Side-chain replacements in an antibody Fv against a MoaD/ThiS family protein

The target is the MoaD/ThiS family protein of Thermosipho africanus.

Target sequence: MLVKFVGSIKYLLGKSSIEIDFKGENDLFKQISKKLNKEVLIKIDKENKKTFLIINDTQPIKLSVVILNNGENILRKSKIEDGELAIILPVGGG

Starting Fv, with heavy and light chains each numbered sequentially: VH: EVQLVESGGGLVKPGGSLKLSCAASGFTFSPPETSWVRQSPEKRLEWVAEVETILGKTYYPDTLTGRFTISRDNAKNTLYLEMTSLRSEDTAMYYCASFYDSGEYWGQGTLVTVSA VL: DIVMTQSPSSLAVSVGEKVTMSCRSSQSLYDSKIRKNYLAWFQQKPGQSPKMLIYWASTRASGVPDRFTGSGSGTDFTLTISSVQAEDLAVYYCKQWYKGYTFGGGTKLEIK

Structure prediction before any mutation:
């Protein structure tokens, strides 16, 4: 799986992309965290239709992001599939 | 090795048009964001345009809106900057730039001279 | 637009000396959500394209020597070169990317 970081988030993580050996969505962010050597989690707020990326550093950073899996927003998917994952901090976040 | 190579610069008269190209090579994956930055003869740096390919968005400074158009041909891995209604103040070295992997890459630049 | 002002416009030092240069923004570049300043420093050697040295005000880009240190927050930022080398002859630019992108006018570093 190719994971892409779009917008200022690539500077927060120090990478524009990483490649992982996808083993299902339950391990996905553990694998991402290991590759980045930095704890990275998601939280989905279904009521408000929002996805948050949480980056644990000295203090947690919580960002409202868009996550696409193979071009489709994960909020509209039943599961994350192998292929591509794009984690996007929309422009105007500054 | 990652490379960005600009081309298409030259001498053009005021009111003219020019289309710049930025060919990218050595990328394992196409960078999702690529931009144009120009440097005047006085060495001032100015951002000109950015394209983001995941959501298909383009961005421009307010001062240049309407005269310049950024685009990408994904099949050729080539970024374009189409410039119209050129003025003497558009004379500059034009660079393409992108953050890829863990670093920021800039091309060598292509010179645009707008002179009567 | 956020205006970026650099000082001095030029300076000359001998190899081994410490150099400090300033960058000021017309608006705060600090984002409290991420606790970061949207400030980068670039080096442009004669005849070359710009190269990123520092981002987030104080984070060195990959391959940048430890002698380059960025500091500051909000509207006031500093680039320090602890012991100047001959290859550091360049113009140094700050850039903000908080709202759009704007560059400072540059500081030219010359070696005596």
């Amino acid at each position: 799986m190719l994971v892409k970081f779009v917008g200022s988030i690539k500077y927060l993580l120090g990478k524009s992309s990483i490649e992982i050996d996808f083993k299902g969505e339950n391990d996905l962010f553990k694998q991402i965290s290991k590759k980045l050597n930095k704890e990275v989690l998601i939280k989905i707020d279904k009521e408000n239709k929002k996805t948050f990326l949480i980056i644990n550093d000295t203090q947690p950073i919580k960002l409202s992001v868009v996550i696409l899996n193979n071009g489709e927003n994960i909020l509209r998917k039943s599961k994350i599939e192998d292929g591509e994952l794009a984690i996007i901090l929309p422009v105007g976040g500054g | 090795e990652v490379q960005l190579v600009e081309s298409g610069g030259g001498l053009v008269k005021p009111g003219g048009s020019l289309k710049l190209s930025c060919a990218a090579s050595g990328f394992t994956f196409s960078p999702p964001e690529t931009s144009w930055v120009r440097q005047s003869p006085e060495k001032r740096l100015e951002w000109v345009a950015e394209v983001e390919t995941i959501l298909g968005k383009t961005y421009y400074p307010d001062t240049l809106t309407g005269r310049f158009t950024i685009s990408r041909d994904n099949a050729k891995n080539t970024l374009y900057l189409e410039m119209t209604s050129l003025r003497s103040e558009d004379t500059a070295m034009y660079y393409c730039a992108s953050f890829y992997d863990s670093g920021e890459y800039w091309g060598q630049g292509t010179l645009v001279t707008v002179s009567a | 637009d956020i205006v970026m002002t650099q000082s001095p416009s030029s300076l000359a030092v001998s190899v081994g000396e410490k150099v400090t240069m300033s960058c000021r923004s017309s608006q705060s570049l600090y984002d409290s959500k991420i606790r970061k300043n949207y400030l980068a420093w670039f080096q442009q050697k004669p005849g070359q394209s710009p190269k990123m040295l520092i981002y987030w005000a104080s984070t060195r880009a990959s391959g940048v020597p430890d002698r380059f240190t960025g500091s500051g927050s909000g509207t006031d930022f500093t680039l320090t070169i602890s012991s100047v080398q001959a290859e550091d002859l360049a113009v140094y630019y700050c850039k903000q990317w908080y709202k759009g992108y704007t560059f400072g006018g540059g500081t030219k570093l010359e070696i005596k």

Every structure and binding outcome here is a computational prediction, not an assay result.

1. The first variant is heavy p.Glu33Leu/heavy p.Asp101Leu/light p.Tyr55Thr. Heavy Glu33 touches target Val6, hydrogen-bonds to the Gly7 backbone and forms a salt bridge with Lys10. Heavy Asp101 pairs with target Lys15 and bonds to Ser16, while light Tyr55 rests against target Tyr11. The likely effect is that binding gets much weaker. No reliable pose emerges, plausibly because leucines cannot balance the two lysine charges.

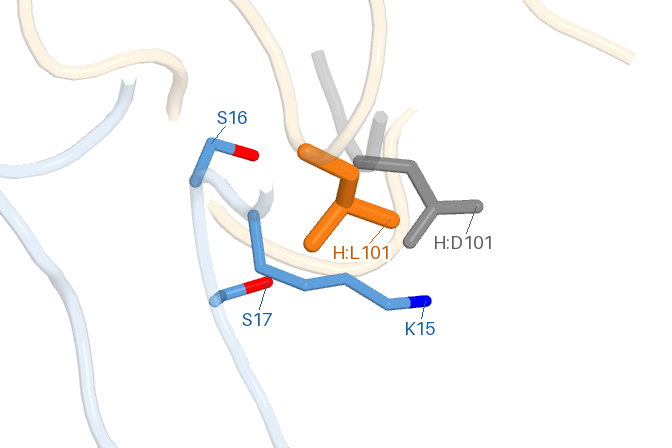
Heavy p.Asp101Leu, laid onto the earlier design's pose, with the old side chain gray, the new one orange and target Lys15, Ser16 and Ser17 blue. Only one of the repeated predictions is pictured each time, with dashes for its possible hydrogen bonds; only those that persist from model to model count as bonds in the text.

2. In heavy p.Phe29His/heavy p.Tyr100Asp/light p.Trp97Phe, the outgoing residues respectively touch target Leu2, graze Ser16 and hydrogen-bond to Ser8. This variant is predicted to perform worse than the starting design. Heavy His29 reaches target Leu2 and Glu19, heavy Asp100 still only grazes target Ser16, and light Phe97 meets target Tyr11. Phenylalanine cannot donate the hydrogen bond to target Ser8, which may matter in this background.

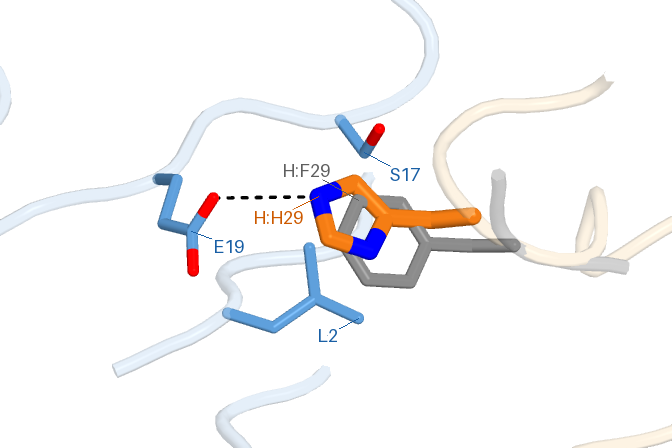
Heavy p.Phe29His beside target Leu2, Ser17 and Glu19.

3. The heavy p.Ser102Val/light p.Tyr38His variant is built from the starting design, where heavy Ser102 skims target Gly14 and Lys15, and light Tyr38 skims target Ser8 and Gly94. It is modelled as neither stronger nor weaker, and is not kept. Heavy Val102 contacts target Gly14 and bonds to it backbone to backbone. Extra packing appears elsewhere too, without an evident benefit.

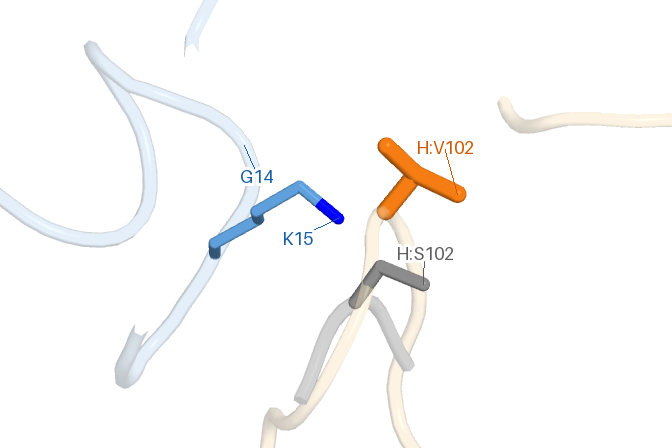
Heavy p.Ser102Val beside target Gly14 and Lys15.

4. Next is heavy p.Pro32Glu/p.Phe99Ile/p.Asp101Glu. Heavy Pro32 sits on target Val6, heavy Phe99 lies among target Lys10, Tyr11, Lys15 and Ser16, and heavy Asp101 holds the last two. What these replacements produce is much weaker predicted binding. The model finds no convincing pose. Losing the broad aromatic face in CDR-H3 or the rigid proline in CDR-H1 could be responsible, as could lengthening the acid.

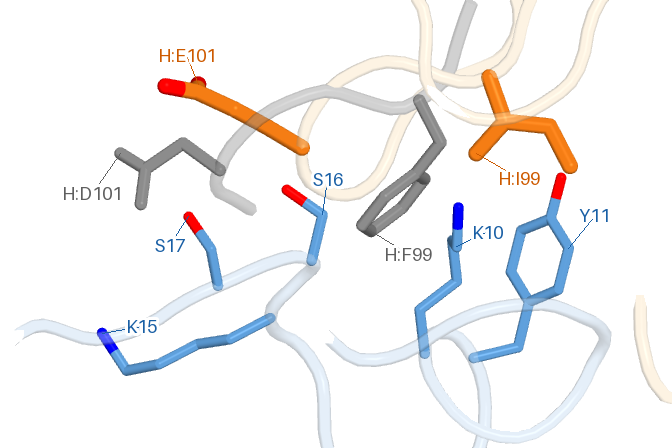
Heavy p.Phe99Ile/p.Asp101Glu with target Lys10, Tyr11, Lys15, Ser16 and Ser17.

5. Heavy p.Pro32Leu/p.Phe99Glu changes the proline against target Val6 and the ring against target Lys10, Tyr11, Lys15 and Ser16. The expected effect is that binding gets far weaker. The pose is unresolved. An acid near two lysines sounds attractive, but this spot may need a ring to pack against; the proline replacement is an equally possible cause.

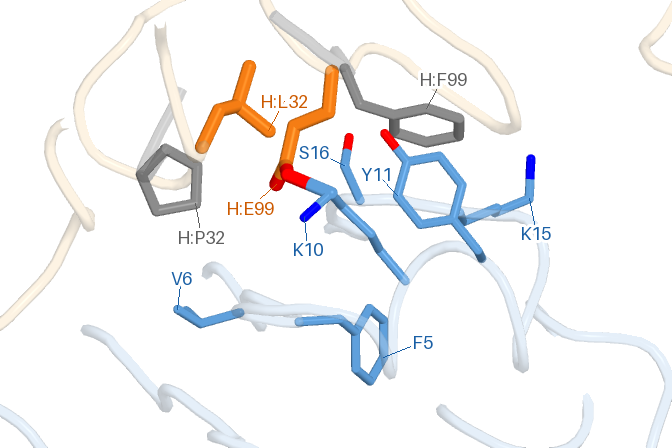
Heavy p.Pro32Leu/p.Phe99Glu with target Val6, Lys10, Tyr11, Lys15 and Ser16.

6. In heavy p.Phe29Thr/heavy p.Glu33Arg/light p.Tyr98Phe, the old residues respectively cover target Leu2, engage Val6, Gly7 and Lys10, and brush Gly94. The variant performs far worse in the prediction than the starting design. It has no dependable pose. A likely contributor is charge reversal, which puts arginine where an acid pairs with target Lys10.

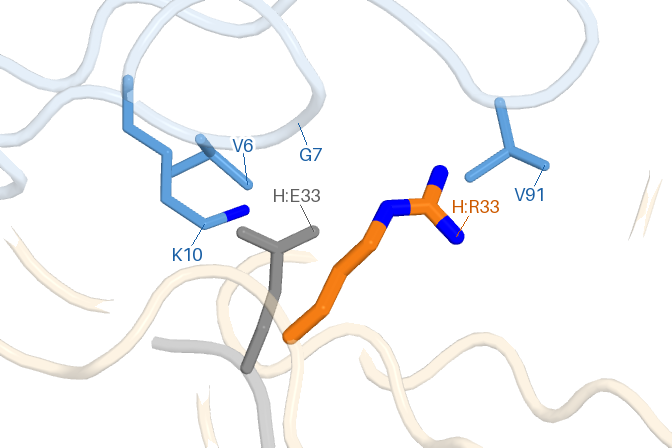
Heavy p.Glu33Arg, laid onto the earlier design's pose, with target Val6, Gly7, Lys10 and Val91.

7. Light p.Asp31Phe/p.Arg35Leu alters CDR-L1 of the starting design. Light Asp31 has no steady target contact, while light Arg35 lies along target Gln59 and bonds to its backbone. The variant is predicted to be the weaker binder. Its placement is uncertain, so the cause is too, though two hydrophobic replacements may suit this polar loop poorly.

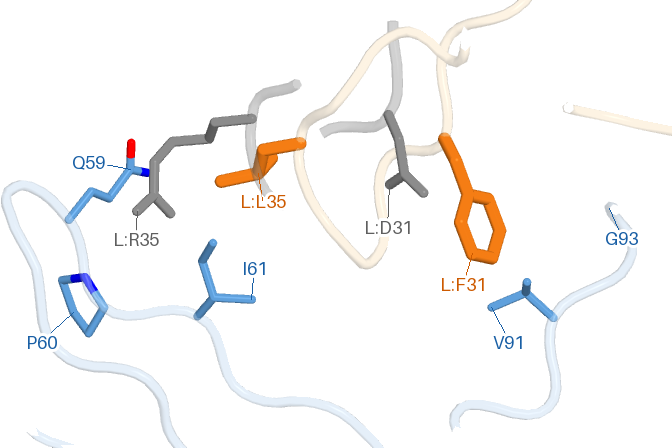
Light p.Asp31Phe/p.Arg35Leu with target Gln59, Pro60, Ile61, Val91 and Gly93.

8. Heavy p.Phe29Ser/p.Leu55Gln replaces a CDR-H1 ring on target Leu2 and a CDR-H2 leucine on target Ile88. What it produces is tighter predicted binding, making this the best design so far. Heavy Ser29 keeps target Leu2 and hydrogen-bonds to Ser17, while heavy Gln55 spans target Leu68 and Ile88. Heavy Pro32 also gains target Ser16, and heavy Ile54 gains target Lys4 and Ala86. Together, the replacements may let both loops settle more snugly.

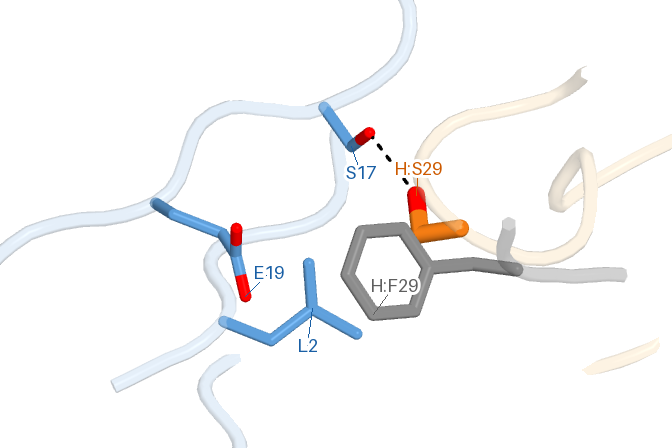
Heavy p.Phe29Ser beside target Leu2, Ser17 and Glu19.

9. On that new background comes heavy p.Ser29His/heavy p.Ser30Asn/light p.Trp97Phe. Heavy Ser29 engages target Leu2 and Ser17, heavy Ser30 grazes target Lys4, and light Trp97 now leans on target Tyr11. The likely effect is that binding gets neither stronger nor weaker, so nothing is carried forward. The histidine and phenylalanine keep their predecessors' partners, and the heavy Asn30 backbone bonds to target Lys4. Heavy Gln55 loses target Ile88, perhaps offsetting the gains.

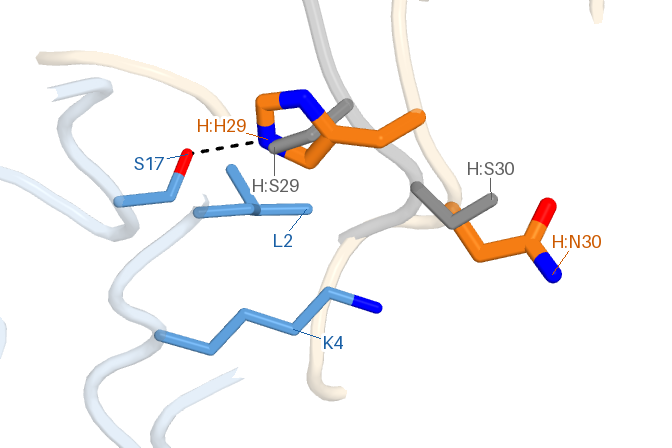
Heavy p.Ser29His/p.Ser30Asn with target Leu2, Lys4 and Ser17.

10. Heavy p.Glu33Asn/heavy p.Phe99Trp/light p.Tyr55Trp replaces the acid paired with target Lys10, the ring on target Lys10, Tyr11 and Gly14, and another ring on Tyr11. The variant is computed to perform far worse than the best design so far. No clear pose results. Asparagine cannot form the salt bridge, and two tryptophans may crowd target Tyr11.

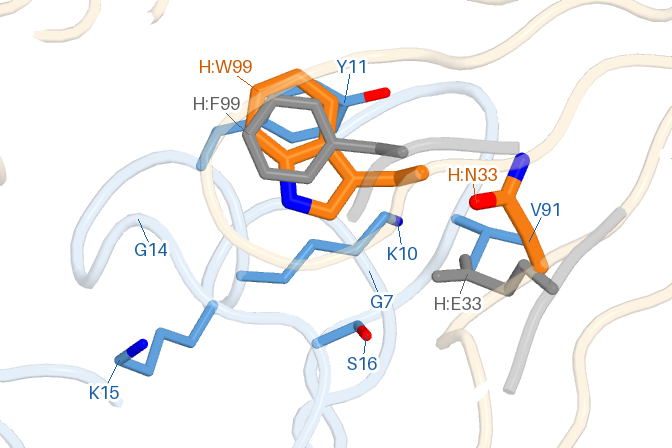
Heavy p.Glu33Asn/p.Phe99Trp, laid onto the earlier design's pose, with target Gly7, Lys10, Tyr11 and Gly14.

11. The heavy p.Phe99Leu/light p.Tyr98Gly/light p.Tyr101Phe variant is built from the best design so far. There, heavy Phe99 contacts target Lys10, Tyr11 and Gly14, while neither light tyrosine touches the target steadily. It is modelled as much the weaker binder, without a settled pose. Leucine may cover too little surface, or the light replacements may loosen CDR-L3.

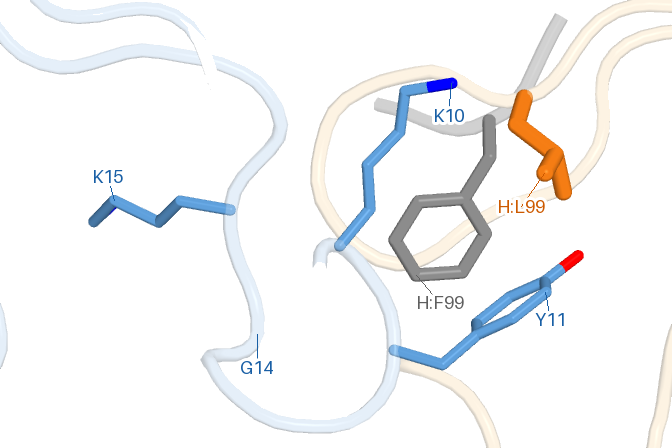
Heavy p.Phe99Leu with target Lys10, Tyr11, Gly14 and Lys15.

12. Light p.Tyr38His/p.Trp97Ser changes a tyrosine brushing target Ser8 and a tryptophan against target Tyr11. What it produces is far weaker predicted binding, with no trustworthy pose. Light His38 appears tolerated in variant 3, so suspicion falls on losing the ring at light 97, although the backgrounds differ.

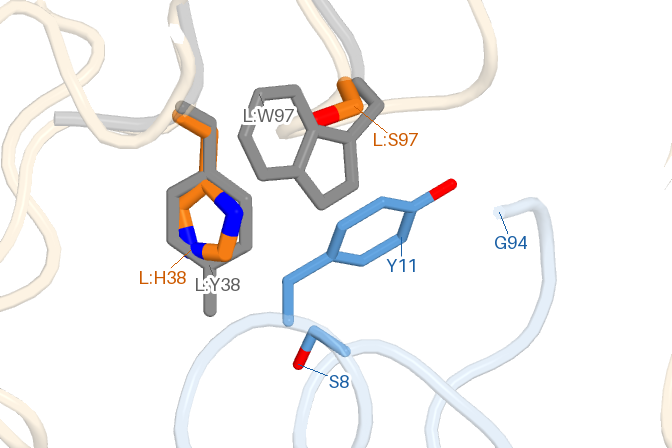
Light p.Tyr38His/p.Trp97Ser with target Ser8, Tyr11 and Gly94.

13. Next comes heavy p.Ile54Asp/light p.Arg35Gln/light p.Gly100Val. Heavy Ile54 nestles among target Lys4, Val6, Ala86 and Ile88, light Arg35 hydrogen-bonds to target Gln59, and light Gly100 skims target Gly92 and Gly93. The expected effect is that binding gets much weaker. The complex cannot be placed reliably, but burying a carboxylate against that largely hydrophobic patch is probably costly.

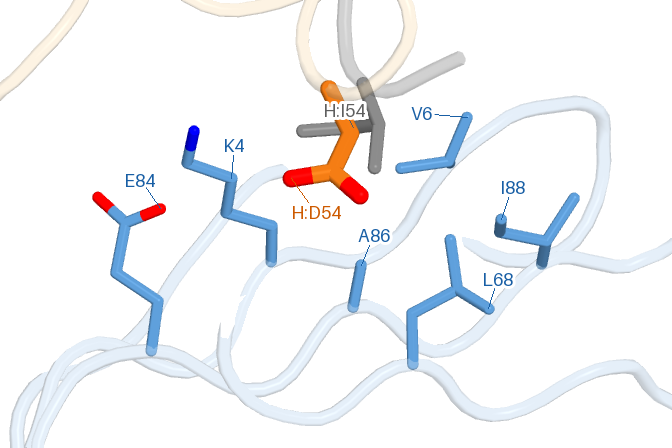
Heavy p.Ile54Asp with target Lys4, Val6, Leu68, Glu84, Ala86 and Ile88.

14. Heavy p.Ile54Leu/light p.Tyr38Phe/light p.Gly100Val changes the same isoleucine and glycine, plus the tyrosine near target Ser8. The variant is predicted to perform worse than the best design so far. Heavy Leu54 keeps target Ala86 and Ile88 but trades Lys4 and Val6 for Leu68. Light Phe38 meets target Gly92, and light Val100 grazes target Gly93. Heavy Ser29, Glu52 and Gln55 lose their packing on target Leu2, Val6 and Ile88 respectively, so leucine's different branching may shift the heavy loops, though the light replacements could contribute.

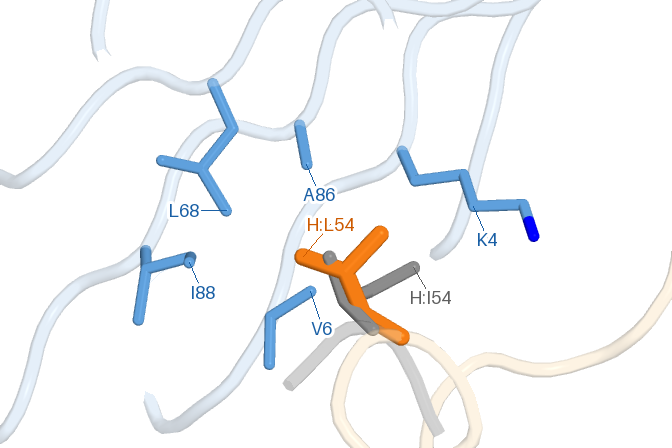
Heavy p.Ile54Leu with target Lys4, Val6, Leu68, Ala86 and Ile88.

15. Heavy p.Pro32His/p.Glu33Tyr/p.Ser102Asn is built from the best design so far, whose residues there respectively touch target Ser16, engage Val6, Gly7 and Lys10, and bond to Gly14. It is predicted to be by far the weaker binder. Heavy His32 adds target Lys4 and a bond to the Ser16 backbone, and heavy Asn102 retains target Gly14. Heavy Tyr33 touches the same neighbors as the glutamate but loses its hydrogen bond and salt bridge, suggesting that packing cannot substitute for them.

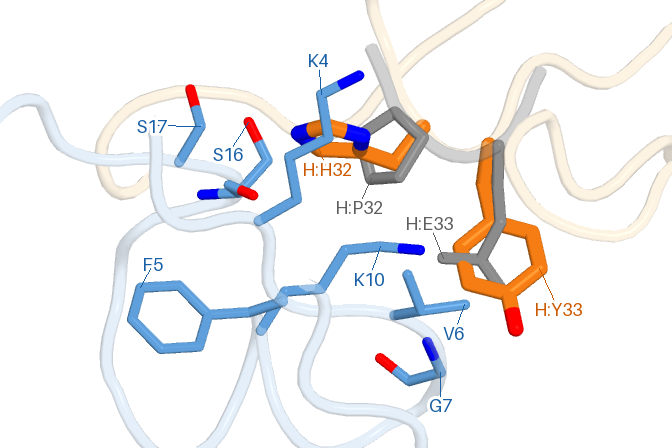
Heavy p.Pro32His/p.Glu33Tyr with target Lys4, Val6, Gly7, Lys10 and Ser16.

16. In heavy p.Ser29His/heavy p.Ile54Val/light p.Trp97Phe, the outgoing serine engages target Leu2 and Ser17, the isoleucine target Lys4, Val6, Ala86 and Ile88, and the tryptophan target Tyr11. What this produces is tighter modelled binding, and all three replacements are kept. Heavy His29 contacts target Leu2, Ile18 and Glu19, hydrogen-bonding to the last. Heavy Val54 sits on target Val6 and Ala86, and light Phe97 stays on target Tyr11. Comparison with variant 9 hints that the smaller, still beta-branched valine helps, but that variant also carries heavy Asn30.

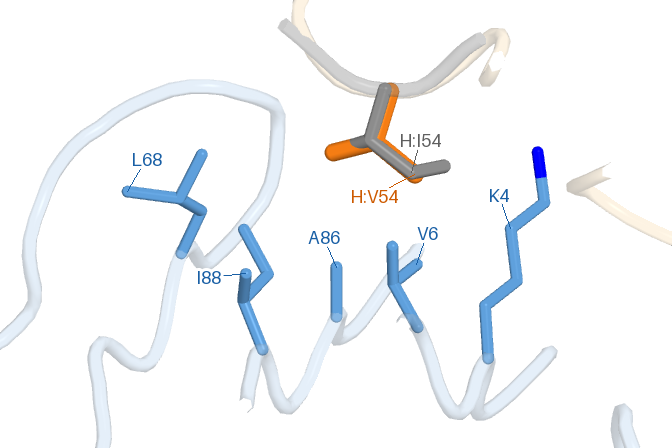
Heavy p.Ile54Val with target Lys4, Val6, Leu68, Ala86 and Ile88.

17. Next is heavy p.Gly56Asp/heavy p.Tyr100Asp/light p.Arg35Lys. Heavy Gly56 has no steady partner, heavy Tyr100 grazes target Ser16, and light Arg35 hydrogen-bonds to target Gln59. The predicted effect is that binding gets stronger, and this becomes the best design so far. Heavy Asp100 bonds to both backbone and side chain of target Ser16, heavy Asp56 makes no lasting contact, and light Lys35 only skims target Gln59 and Pro60. Heavy Asp101 gains a backbone bond to target Gly14, and light Tyr38 a bond to target Ser8. These bonds plausibly outweigh those lost. Heavy Asp100 makes none in variant 2, so its value seems to depend on its surroundings.

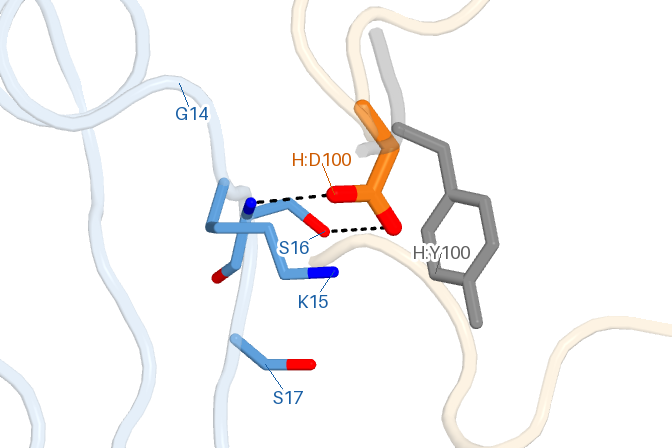
Heavy p.Tyr100Asp with target Gly14, Lys15, Ser16 and Ser17.

18. In heavy p.Pro31Ser/p.Gln55Met/p.Asp101Glu, the old proline brushes target Ser16, the glutamine covers target Leu68 and Ile88, and the aspartate holds target Gly14 and Lys15. The variant is computed to perform far worse than the best design so far, and yields no firm pose. Heavy Glu101 also features in variant 4, so the acid's length may matter, although neither variant isolates it.

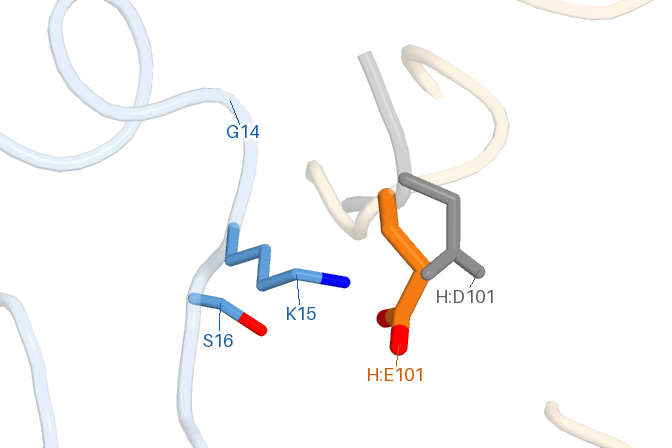
Heavy p.Asp101Glu with target Gly14, Lys15 and Ser16.

The overall best is variant 17, predicted to bind far better than the start. It carries heavy p.Phe29His/p.Ile54Val/p.Leu55Gln/p.Gly56Asp/p.Tyr100Asp and light p.Arg35Lys/p.Trp97Phe.

Final sequence: VH: EVQLVESGGGLVKPGGSLKLSCAASGFTHSPPETSWVRQSPEKRLEWVAEVETVQDKTYYPDTLTGRFTISRDNAKNTLYLEMTSLRSEDTAMYYCASFDDSGEYWGQGTLVTVSA VL: DIVMTQSPSSLAVSVGEKVTMSCRSSQSLYDSKIKKNYLAWFQQKPGQSPKMLIYWASTRASGVPDRFTGSGSGTDFTLTISSVQAEDLAVYYCKQFYKGYTFGGGTKLEIK

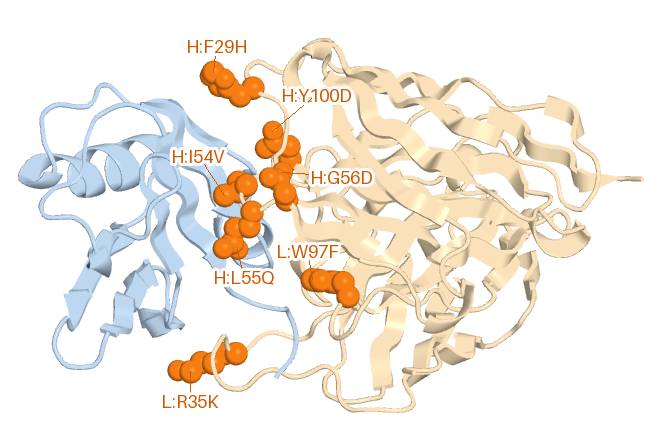
The whole final complex, with the target pale blue, the binder pale orange and side chains that differ from the start as orange spheres.

The predictions favor acids facing the target's lysines and the adjoining loop: heavy Glu33 at target Lys10, heavy Asp101 at target Lys15 and, in the final setting, heavy Asp100 at target Ser16. They also favor aromatic rings around target Tyr11, supplied by heavy Phe99 and light Tyr55, Trp56 and Phe97. On the target's strands, they prefer a compact, beta-branched hydrophobe at heavy 54 against target Val6 and Ala86, with heavy Pro32 and Gln55 packing nearby. Heavy 29 does best with a side chain that can hydrogen-bond while touching target Leu2.

The predictions disfavor variants that remove or reverse the charge at heavy 33, replace heavy Pro32, Phe99 or Asp101 even conservatively, put an acid at heavy 54, or strip the ring from light 97. Every variant changes several residues at once, so these preferences are inferences from combinations. All three replacements of the unfavorable variant 2 end up in the best design, which makes a replacement worth retrying once its surroundings change.